Interviewer: The target is an HPr domain-containing protein from Fusibacter, possibly just one domain of it: MKFTINDAYGIHARVATQIVNLVDLYSGALILVVNGKRASGSSIIGLMQLETRKGDIVSLEYLKPMKNQFEFEKLLSKIIEG

The starting antibody Fv, numbered sequentially along each chain, is: VH: EVKLEESGGGLVQPGGSMKLSCAASGFNFGSEDMDWVRQSPEKGLEWVAEIYSKLRNYAIHYAESVKGRFTVSRDDSKSSVYLQMNSLRAEDTGIYYCSGKALSYWGQGTLVTVSA VL: QVVLTQSPGIMSASPGEKVTITCSASSSVYNMYWFQQKPGTSPKLWIYSTSNLVSGVPARFRGSGSGTSYSLTISRMEAEDAATYYCQQDDQLPETFGGGTKLEIK

Predicted complex (target, then binder):
């Protein structure tokens, strides 16, 4: 699934923290990919280093199965797309 | 190495009770959701129950066919999950598997036979 | 509840043949999961989130589909692939499995 960033400052510290907390809540292991750059969904610093901006497209690479993946992606959309 | 080991199965009469145990090792048990799944020739694979991690408030769901008769529980300090089965019926007969990490890992199963 | 219907129930394939197993859902689901089971063993997660191979699963396996129609494909059958394959969904409670497809080697 792909997500369009709506926050004016991209994935900054607050957004990155929300993503990491959601991934942890779902016991996830995944990579966010933006403009060919990759970061762990479990690394606040890594997510910020993606250096994203509003309008960038985020895609996901799952490293293991996730229970309730549909619910997770709906909640992730609210964080990223606002 | 991830290991899940079920125990407690056996022969029981209709209306009886039985408690299954599953001991886990090789992963962070406390952070993972756990399931019970059973298998029989008549019904194939059938999901029975799930119990979520502490972070998800130990939320529990049951298949309709076992609701009110079965109780799932976990003890994170022992890395174990349990299935208390009451008011057993012939149709509860099957191999009971403990599964974890979104059905990624399965134990060997324990046989439950409900017969007069 | 979501009923998963697998087809065929049983089939045989010669080494090197392409194999396709289908799973039809009674209502739309977000993803499909596939399990392999050999006699005397427990099921093993084989494909997750429709198309992702579990680590160690041979690259000849492929999962695909969306909505109500999903499939597992083996590009070139090998003897070790003989097993029963189950589809499963966890999008809607209760979680449900297909009836299985027994794949035999000729």
């Amino acid at each position: 699934m792909k997500f369009t960033i709506n926050d004016a400052y991209g994935i900054h510290a607050r957004v990155a923290t929300q993503i990491v907390n959601l991934v942890d809540l779902y016991s996830g292991a995944l990579i966010l990919v933006v403009n060919g750059k990759r970061a762990s969904g479990s690394s606040i610093i890594g997510l910020m280093q993606l250096e994203t901006r509003k309008g960038d497209i985020v895609s996901l690479e799952y490293l293991k199965p996730m229970k309730n993946q549909f619910e997770f992606e709906k909640l992730l959309s609210k964080i990223i797309e606002g | 190495e991830v290991k899940l080991e079920e125990s407690g199965g056996g022969l029981v009469q209709p209306g009886g009770s039985m408690k299954l145990s599953c001991a886990a090792s090789g992963f962070n048990f406390g952070s993972e959701d756990m399931d019970w799944v059973r298998q029989s020739p008549e019904k194939g694979l059938e999901w029975v129950a799930e119990i979520y991690s502490k972070l998800r408030n130990y939320a529990i769901h049951y298949a309709e066919s076992v609701k009110g008769r079965f109780t799932v529980s976990r003890d994170d300090s022992k890395s174990s999950v349990y299935l208390q089965m009451n008011s057993l019926r012939a149709e509860d007969t099957g191999i009971y598997y403990c599964s974890g990490k979104a059905l990624s890992y399965w134990g060997q199963g324990t046989l439950v036979t409900v017969s007069a | 509840q979501v009923v998963l219907t697998q087809s065929p129930g049983i089939m045989s394939a010669s080494p090197g043949e392409k194999v396709t197993i289908t799973c039809s859902a009674s209502s739309s689901v977000y993803n499909m999961y596939w399990f392999q089971q050999k006699p005397g063993t427990s099921p093993k997660l084989w494909i997750y989130s429709t198309s992702n191979l579990v680590s160690g699963v041979p690259a000849r396996f492929r999962g695909s589909g969306s909505g109500t129609s999903y499939s597992l494909t083996i590009s070139r059958m090998e003897a070790e692939d003989a097993a029963t394959y189950y589809c499963q969904q966890d999008d809607q409670l209760p979680e449900t499995f297909g009836g299985g497809t027994k794949l035999e080697i000729k």

Designer: All the structures and binding outcomes here are computed predictions rather than measurements.

Interviewer: Is the VL Ser49→Asp mutant predicted to bind worse than the starting design, our reference?

Designer: Yes, far worse. Ser49, in CDR-L2, hydrogen-bonds to target Gln69. With aspartate, the model finds no convincing way to dock the antibody, so the new contacts are unknown. The spot may suit a small neutral hydroxyl better than a charge.

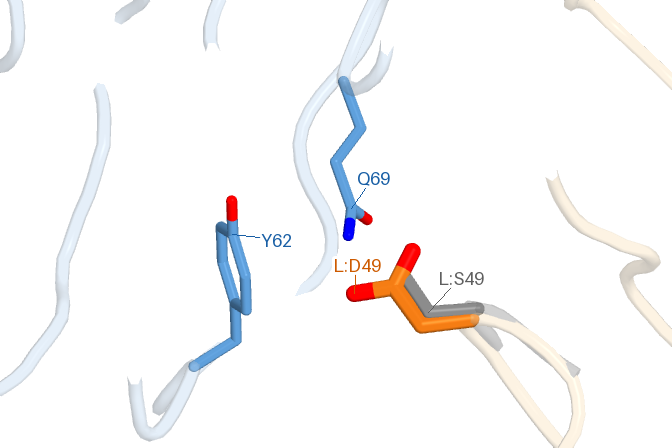
VL Ser49→Asp overlaid on the reference pose near target Tyr62 and Gln69, with the old side chain gray, the new one orange and target residues blue. These views use one predicted model apiece and draw its polar contacts as dashes; only those that persist from model to model count as bonds in the text.

Interviewer: How does VH Ser104→Gly + VL Tyr30→Asp affect predicted affinity?

Designer: It falls sharply, and the pose becomes uncertain. Ser104, in CDR-H3, only grazes target Pro65, whereas Tyr30, in CDR-L1, lies against the target's helical Gln69, Phe70 and Glu73 and hydrogen-bonds to Glu73. I suspect the cost comes from replacing that ring with an acid beside another acid, but neither mutation appears alone.

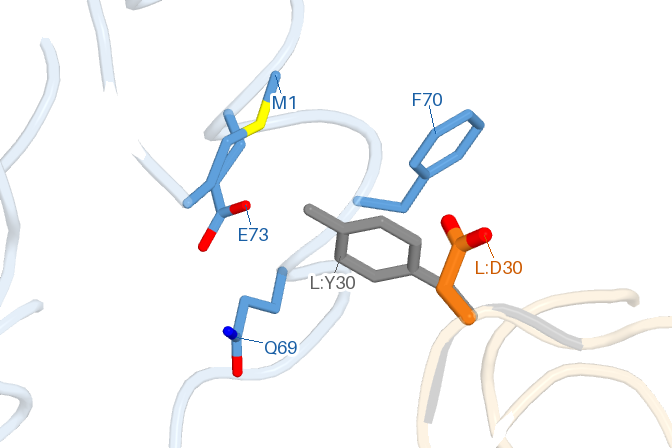
VL Tyr30→Asp overlaid on the reference pose near target Gln69, Phe70 and Glu73.

Interviewer: Would you expect VH Asp33→Phe + VL Asp90→Glu to loosen the hold?

Designer: No, the modelled hold tightens, and this becomes the reference. In CDR-H1, Asp33 rests against target Lys67, while Phe33 also reaches target Tyr26. In CDR-L3, Asp90 hardly meets the target, but the longer Glu90 lies along Lys67 and hydrogen-bonds to the backbone of target Asn68. Either gain could be responsible.

Elsewhere, VH Glu32 gains a hydrogen bond to target Ser27, and VH Arg56 trades its bonds with target Asn68 and Glu71 for one to the Leu25 backbone.

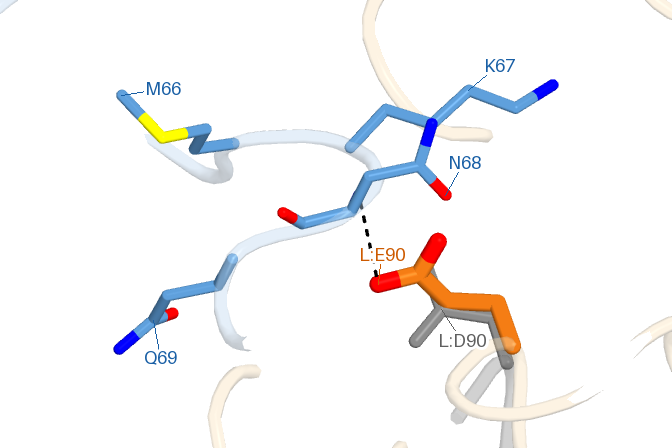
VL Asp90→Glu beside target Met66, Lys67, Asn68 and Gln69.

Interviewer: Can I order VH Ser104→Arg without worrying about losing binding?

Designer: No, a large drop is predicted. Arginine makes fuller contact with target Pro65 than serine does, but VH Arg56 loses its bond to the target's Leu25 backbone and VH Lys101 comes away from target Lys64. A bulky positive side chain near these lysines may unsettle the fit.

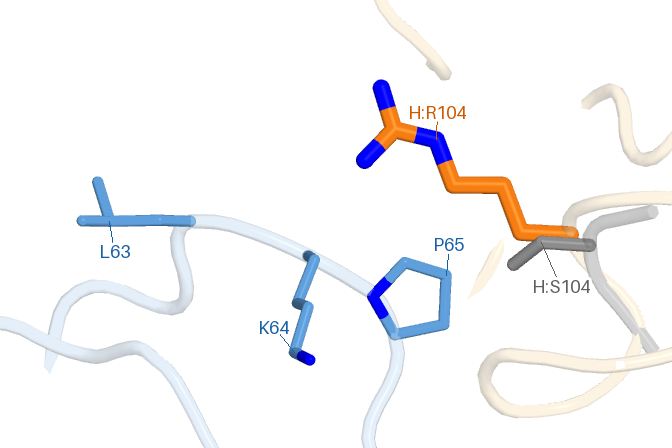
VH Ser104→Arg beside target Leu63, Lys64 and Pro65.

Interviewer: Should VH Glu32→Gln be considered a downgrade from the reference?

Designer: Yes, a predicted downgrade. Glu32, in CDR-H1, hydrogen-bonds to target Ser27, while glutamine merely brushes Ser27 and Lys64. The side chains are similar in size, so the negative charge probably matters, both for accepting that bond and for complementing the lysine.

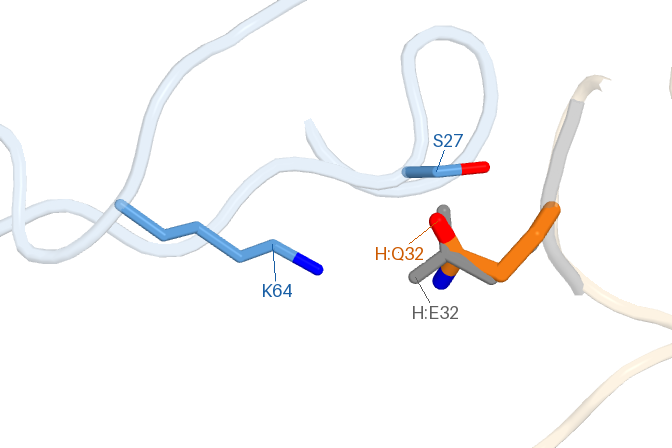
VH Glu32→Gln beside target Ser27 and Lys64.

Interviewer: Does the model have VH Glu50→Leu + VH Leu55→Tyr binding worse?

Designer: Yes, much worse, with no reliable pose. Both positions are in CDR-H2. Glu50 forms a salt bridge with target Lys67, which leucine cannot do. Leu55 sits against target Asp24 and Leu25, where tyrosine may be too large. Either could explain the loss.

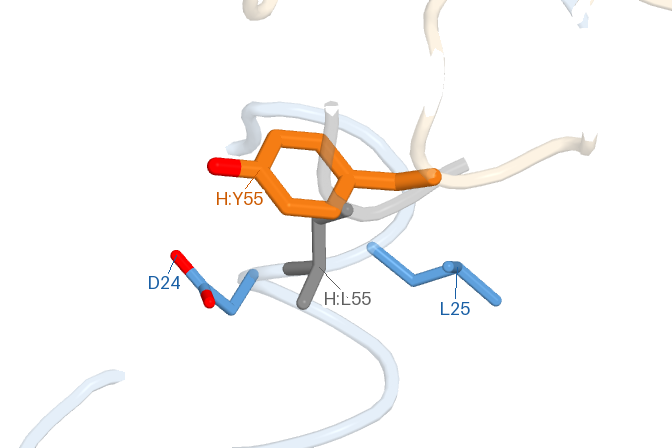
VH Leu55→Tyr beside target Asp24 and Leu25.

Interviewer: Evaluate the effect of VL Glu90→Gly + VL Asp91→Leu on affinity.

Designer: Predicted affinity decreases steeply, and the docking is unresolved. Glycine removes the side chain that reaches target Lys67 and Asn68, and may make CDR-L3 more flexible. Asp91 only skims target Phe70. Leucine might seem a good partner for that ring, but its own effect is hidden in the pair.

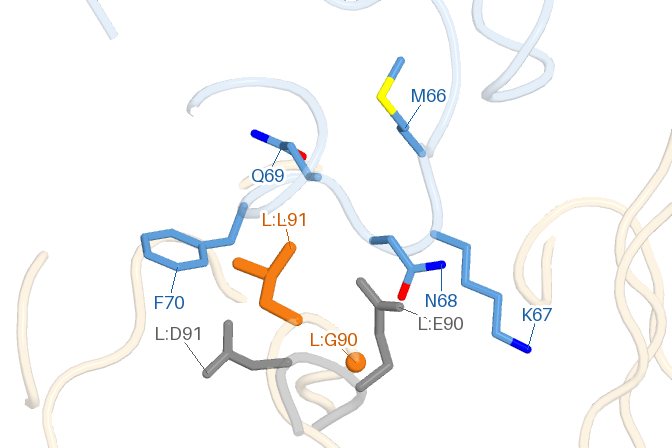
VL Glu90→Gly + VL Asp91→Leu beside target Lys67, Asn68 and Phe70.

Interviewer: Would you expect VL Tyr48→Glu to weaken the grip?

Designer: Yes, greatly, according to the model, which cannot settle on a complex. Tyr48 is a framework residue, yet it lies against target Lys64 and Pro65. Glutamate could in principle pair with the lysine, but the result suggests that a broad ring against the proline and the lysine's carbon chain is worth more.

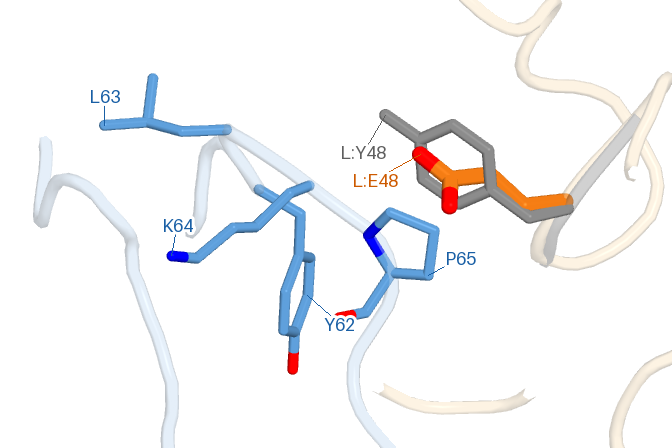
VL Tyr48→Glu overlaid on the reference pose near target Tyr62, Lys64 and Pro65.

Interviewer: Is VH Glu32→Gln + VL Glu90→Asp safe to order?

Designer: No, binding is expected to drop. Gln32 again gives up the bond to target Ser27. The shorter Asp90 loses the bond to the target's Asn68 backbone and only grazes Met66, Lys67 and Asn68. Since Gln32 is unfavorable alone, the cost of shortening position 90 remains unclear.

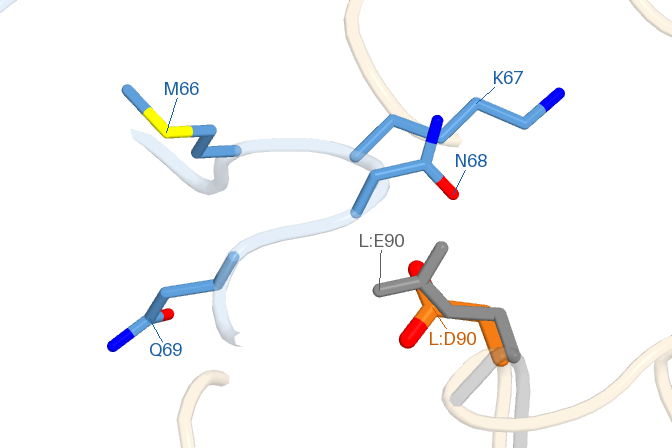
VL Glu90→Asp beside target Met66, Lys67, Asn68 and Gln69.

Interviewer: Is VH Leu55→Trp + VL Tyr30→Trp a step down from the reference?

Designer: Yes, a big one in the prediction, with no trustworthy pose. Tryptophan adds bulk where Leu55 meets target Asp24 and Leu25. At position 30 it keeps a ring for target Phe70 but lacks the hydroxyl suited to Glu73. Crowding at either site is plausible.

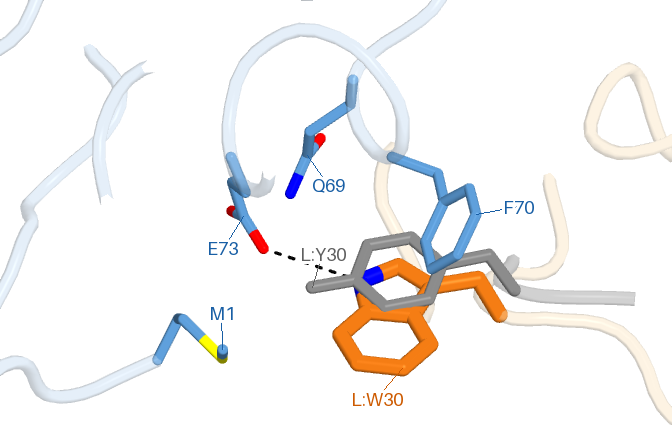
VL Tyr30→Trp beside target Gln69, Phe70 and Glu73.

Interviewer: Is VL Tyr30→Arg + VL Asn31→Ser going to bind worse?

Designer: Yes, the computed binding is far worse, and the antibody's placement is uncertain. Arginine could pair with target Glu73, but it sacrifices the aromatic ring against Phe70. Its neighbor Asn31 has only slight contact with target Gln69, so losing tyrosine is the likelier cause, though the pair cannot prove it.

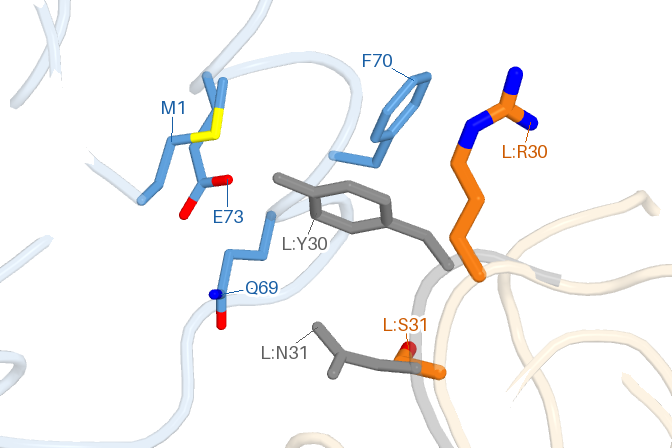
VL Tyr30→Arg + VL Asn31→Ser beside target Gln69, Phe70 and Glu73.

Interviewer: What does VH Ser31→Lys + VL Glu95→Gln do to affinity?

Designer: Predicted affinity increases, making this the new reference. In CDR-H1, Lys31 keeps serine's backbone hydrogen bond to target Ser27 and adds a salt bridge to Asp24. VH Phe33 also gains contact with Ser27. In CDR-L3, Gln95 gives up a salt bridge to target Lys67 and is left on its fringe. Other binder acids surround that lysine, so this one may be dispensable, but the credit belongs to the pair.

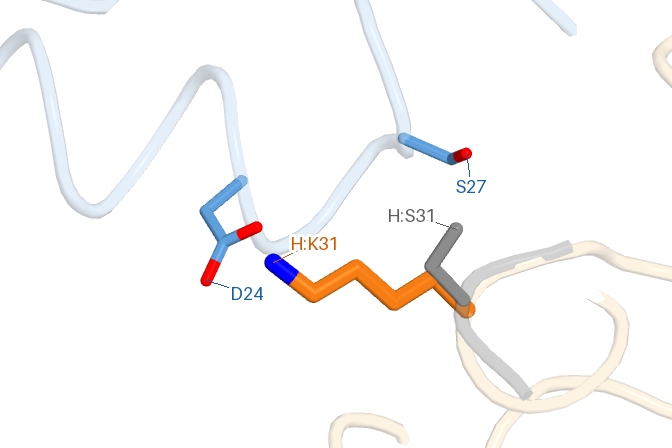
VH Ser31→Lys beside target Asp24 and Ser27.

Interviewer: Would VH Leu55→Trp + VL Gln95→Asp loosen the hold?

Designer: Yes, the modelled hold loosens considerably. Asp95 restores a salt bridge to target Lys67, but Trp55 loses leucine's packing against target Asp24 and Leu25, keeping only a glancing contact with Leu25. VH Phe33 also leaves target Tyr26 and Ser27, and VH Glu50 no longer packs against Lys67. Tryptophan may be displacing the VH loops, although the added acid could contribute.

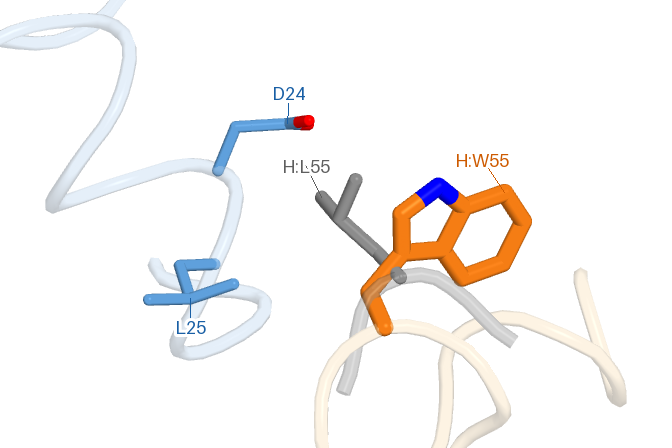
VH Leu55→Trp beside target Asp24 and Leu25.

Interviewer: Can I order VH Arg56→Ser + VL Tyr48→Ala and expect to keep binding?

Designer: No, the model predicts a severe loss and offers no dependable pose. Arg56, in CDR-H2, rests on target Leu25 and hydrogen-bonds to its backbone, a reach serine probably lacks. Alanine removes the ring covering target Lys64 and Pro65. That fits the Tyr48→Glu result, but leaves arginine's own importance unsettled.

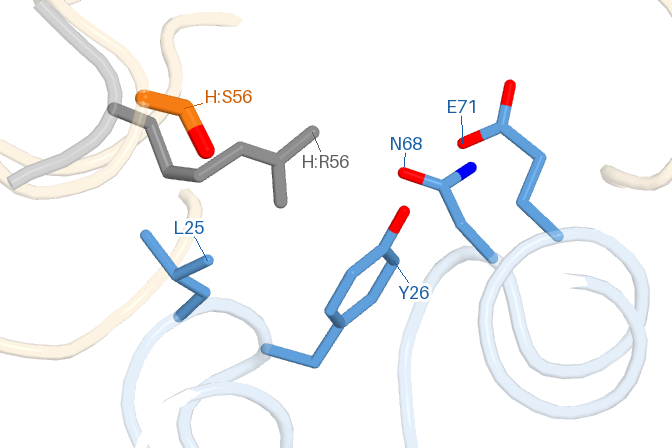
VH Arg56→Ser overlaid on the reference pose near target Leu25, Tyr26, Asn68 and Glu71.

Interviewer: Should VH Lys101→Gly count as a downgrade?

Designer: No, it is a predicted upgrade and becomes the reference. Lys101, in CDR-H3, presses against target Lys64, bringing like charges together. Glycine only brushes target Pro65, so the gain probably comes from relieving repulsion. In this mutant, VH Glu32 forms a salt bridge with Lys64.

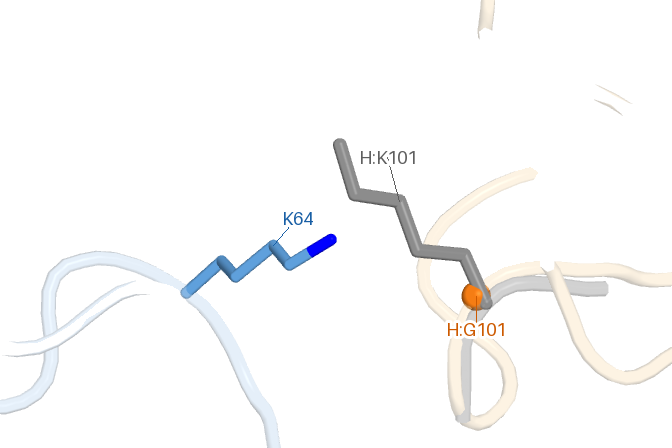
VH Lys101→Gly beside target Lys64.

Interviewer: Which design comes out best overall?

Designer: That last mutant, which is predicted to bind far better than the start and has a confidently modelled interface. It carries VH Ser31→Lys + VH Asp33→Phe + VH Lys101→Gly + VL Asp90→Glu + VL Glu95→Gln.

Its sequence is: VH: EVKLEESGGGLVQPGGSMKLSCAASGFNFGKEFMDWVRQSPEKGLEWVAEIYSKLRNYAIHYAESVKGRFTVSRDDSKSSVYLQMNSLRAEDTGIYYCSGGALSYWGQGTLVTVSA VL: QVVLTQSPGIMSASPGEKVTITCSASSSVYNMYWFQQKPGTSPKLWIYSTSNLVSGVPARFRGSGSGTSYSLTISRMEAEDAATYYCQQEDQLPQTFGGGTKLEIK

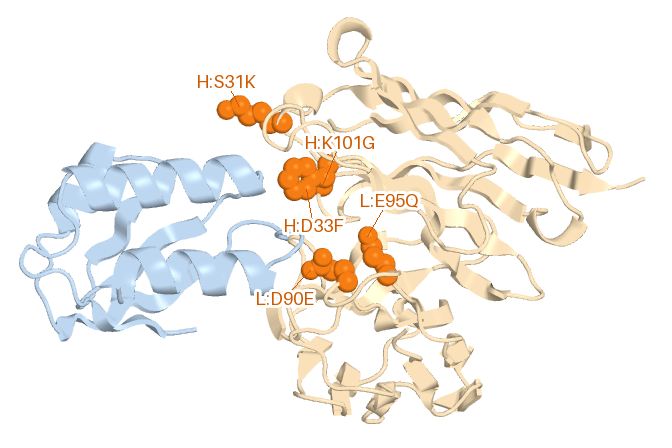
The whole final complex, with the target pale blue, the binder pale orange and side chains that differ from the start shown as orange spheres.

Interviewer: What does this target want from a binder?

Designer: The predictions favor surrounding its loop from Lys64 to Asn68 with acids and rings. Target Lys67 takes salt bridges from VH Asp35 and Glu50, with VH Phe33, VH Tyr52 and the long acid VL Glu90 packed alongside. Tyr52 and Glu90 also hydrogen-bond to target Asn68. Target Lys64 suits an acid at VH 32 and, together with Pro65, an aromatic ring at VL 48.

On one flank, the favored design has tyrosine at VL 30 for target Phe70 and Glu73, and a small neutral serine at VL 49 for Gln69. On the other, it has VH Lys31 and Leu55 at target Asp24, and VH Arg56 at Leu25.

The predictions argue against positive side chains at VH 101 or 104, neutralizing VH Glu32, and acids at VL 48 or 49. Large rings at VH 55 and replacements for VL Tyr30 also fare badly, though that evidence comes only from paired mutations.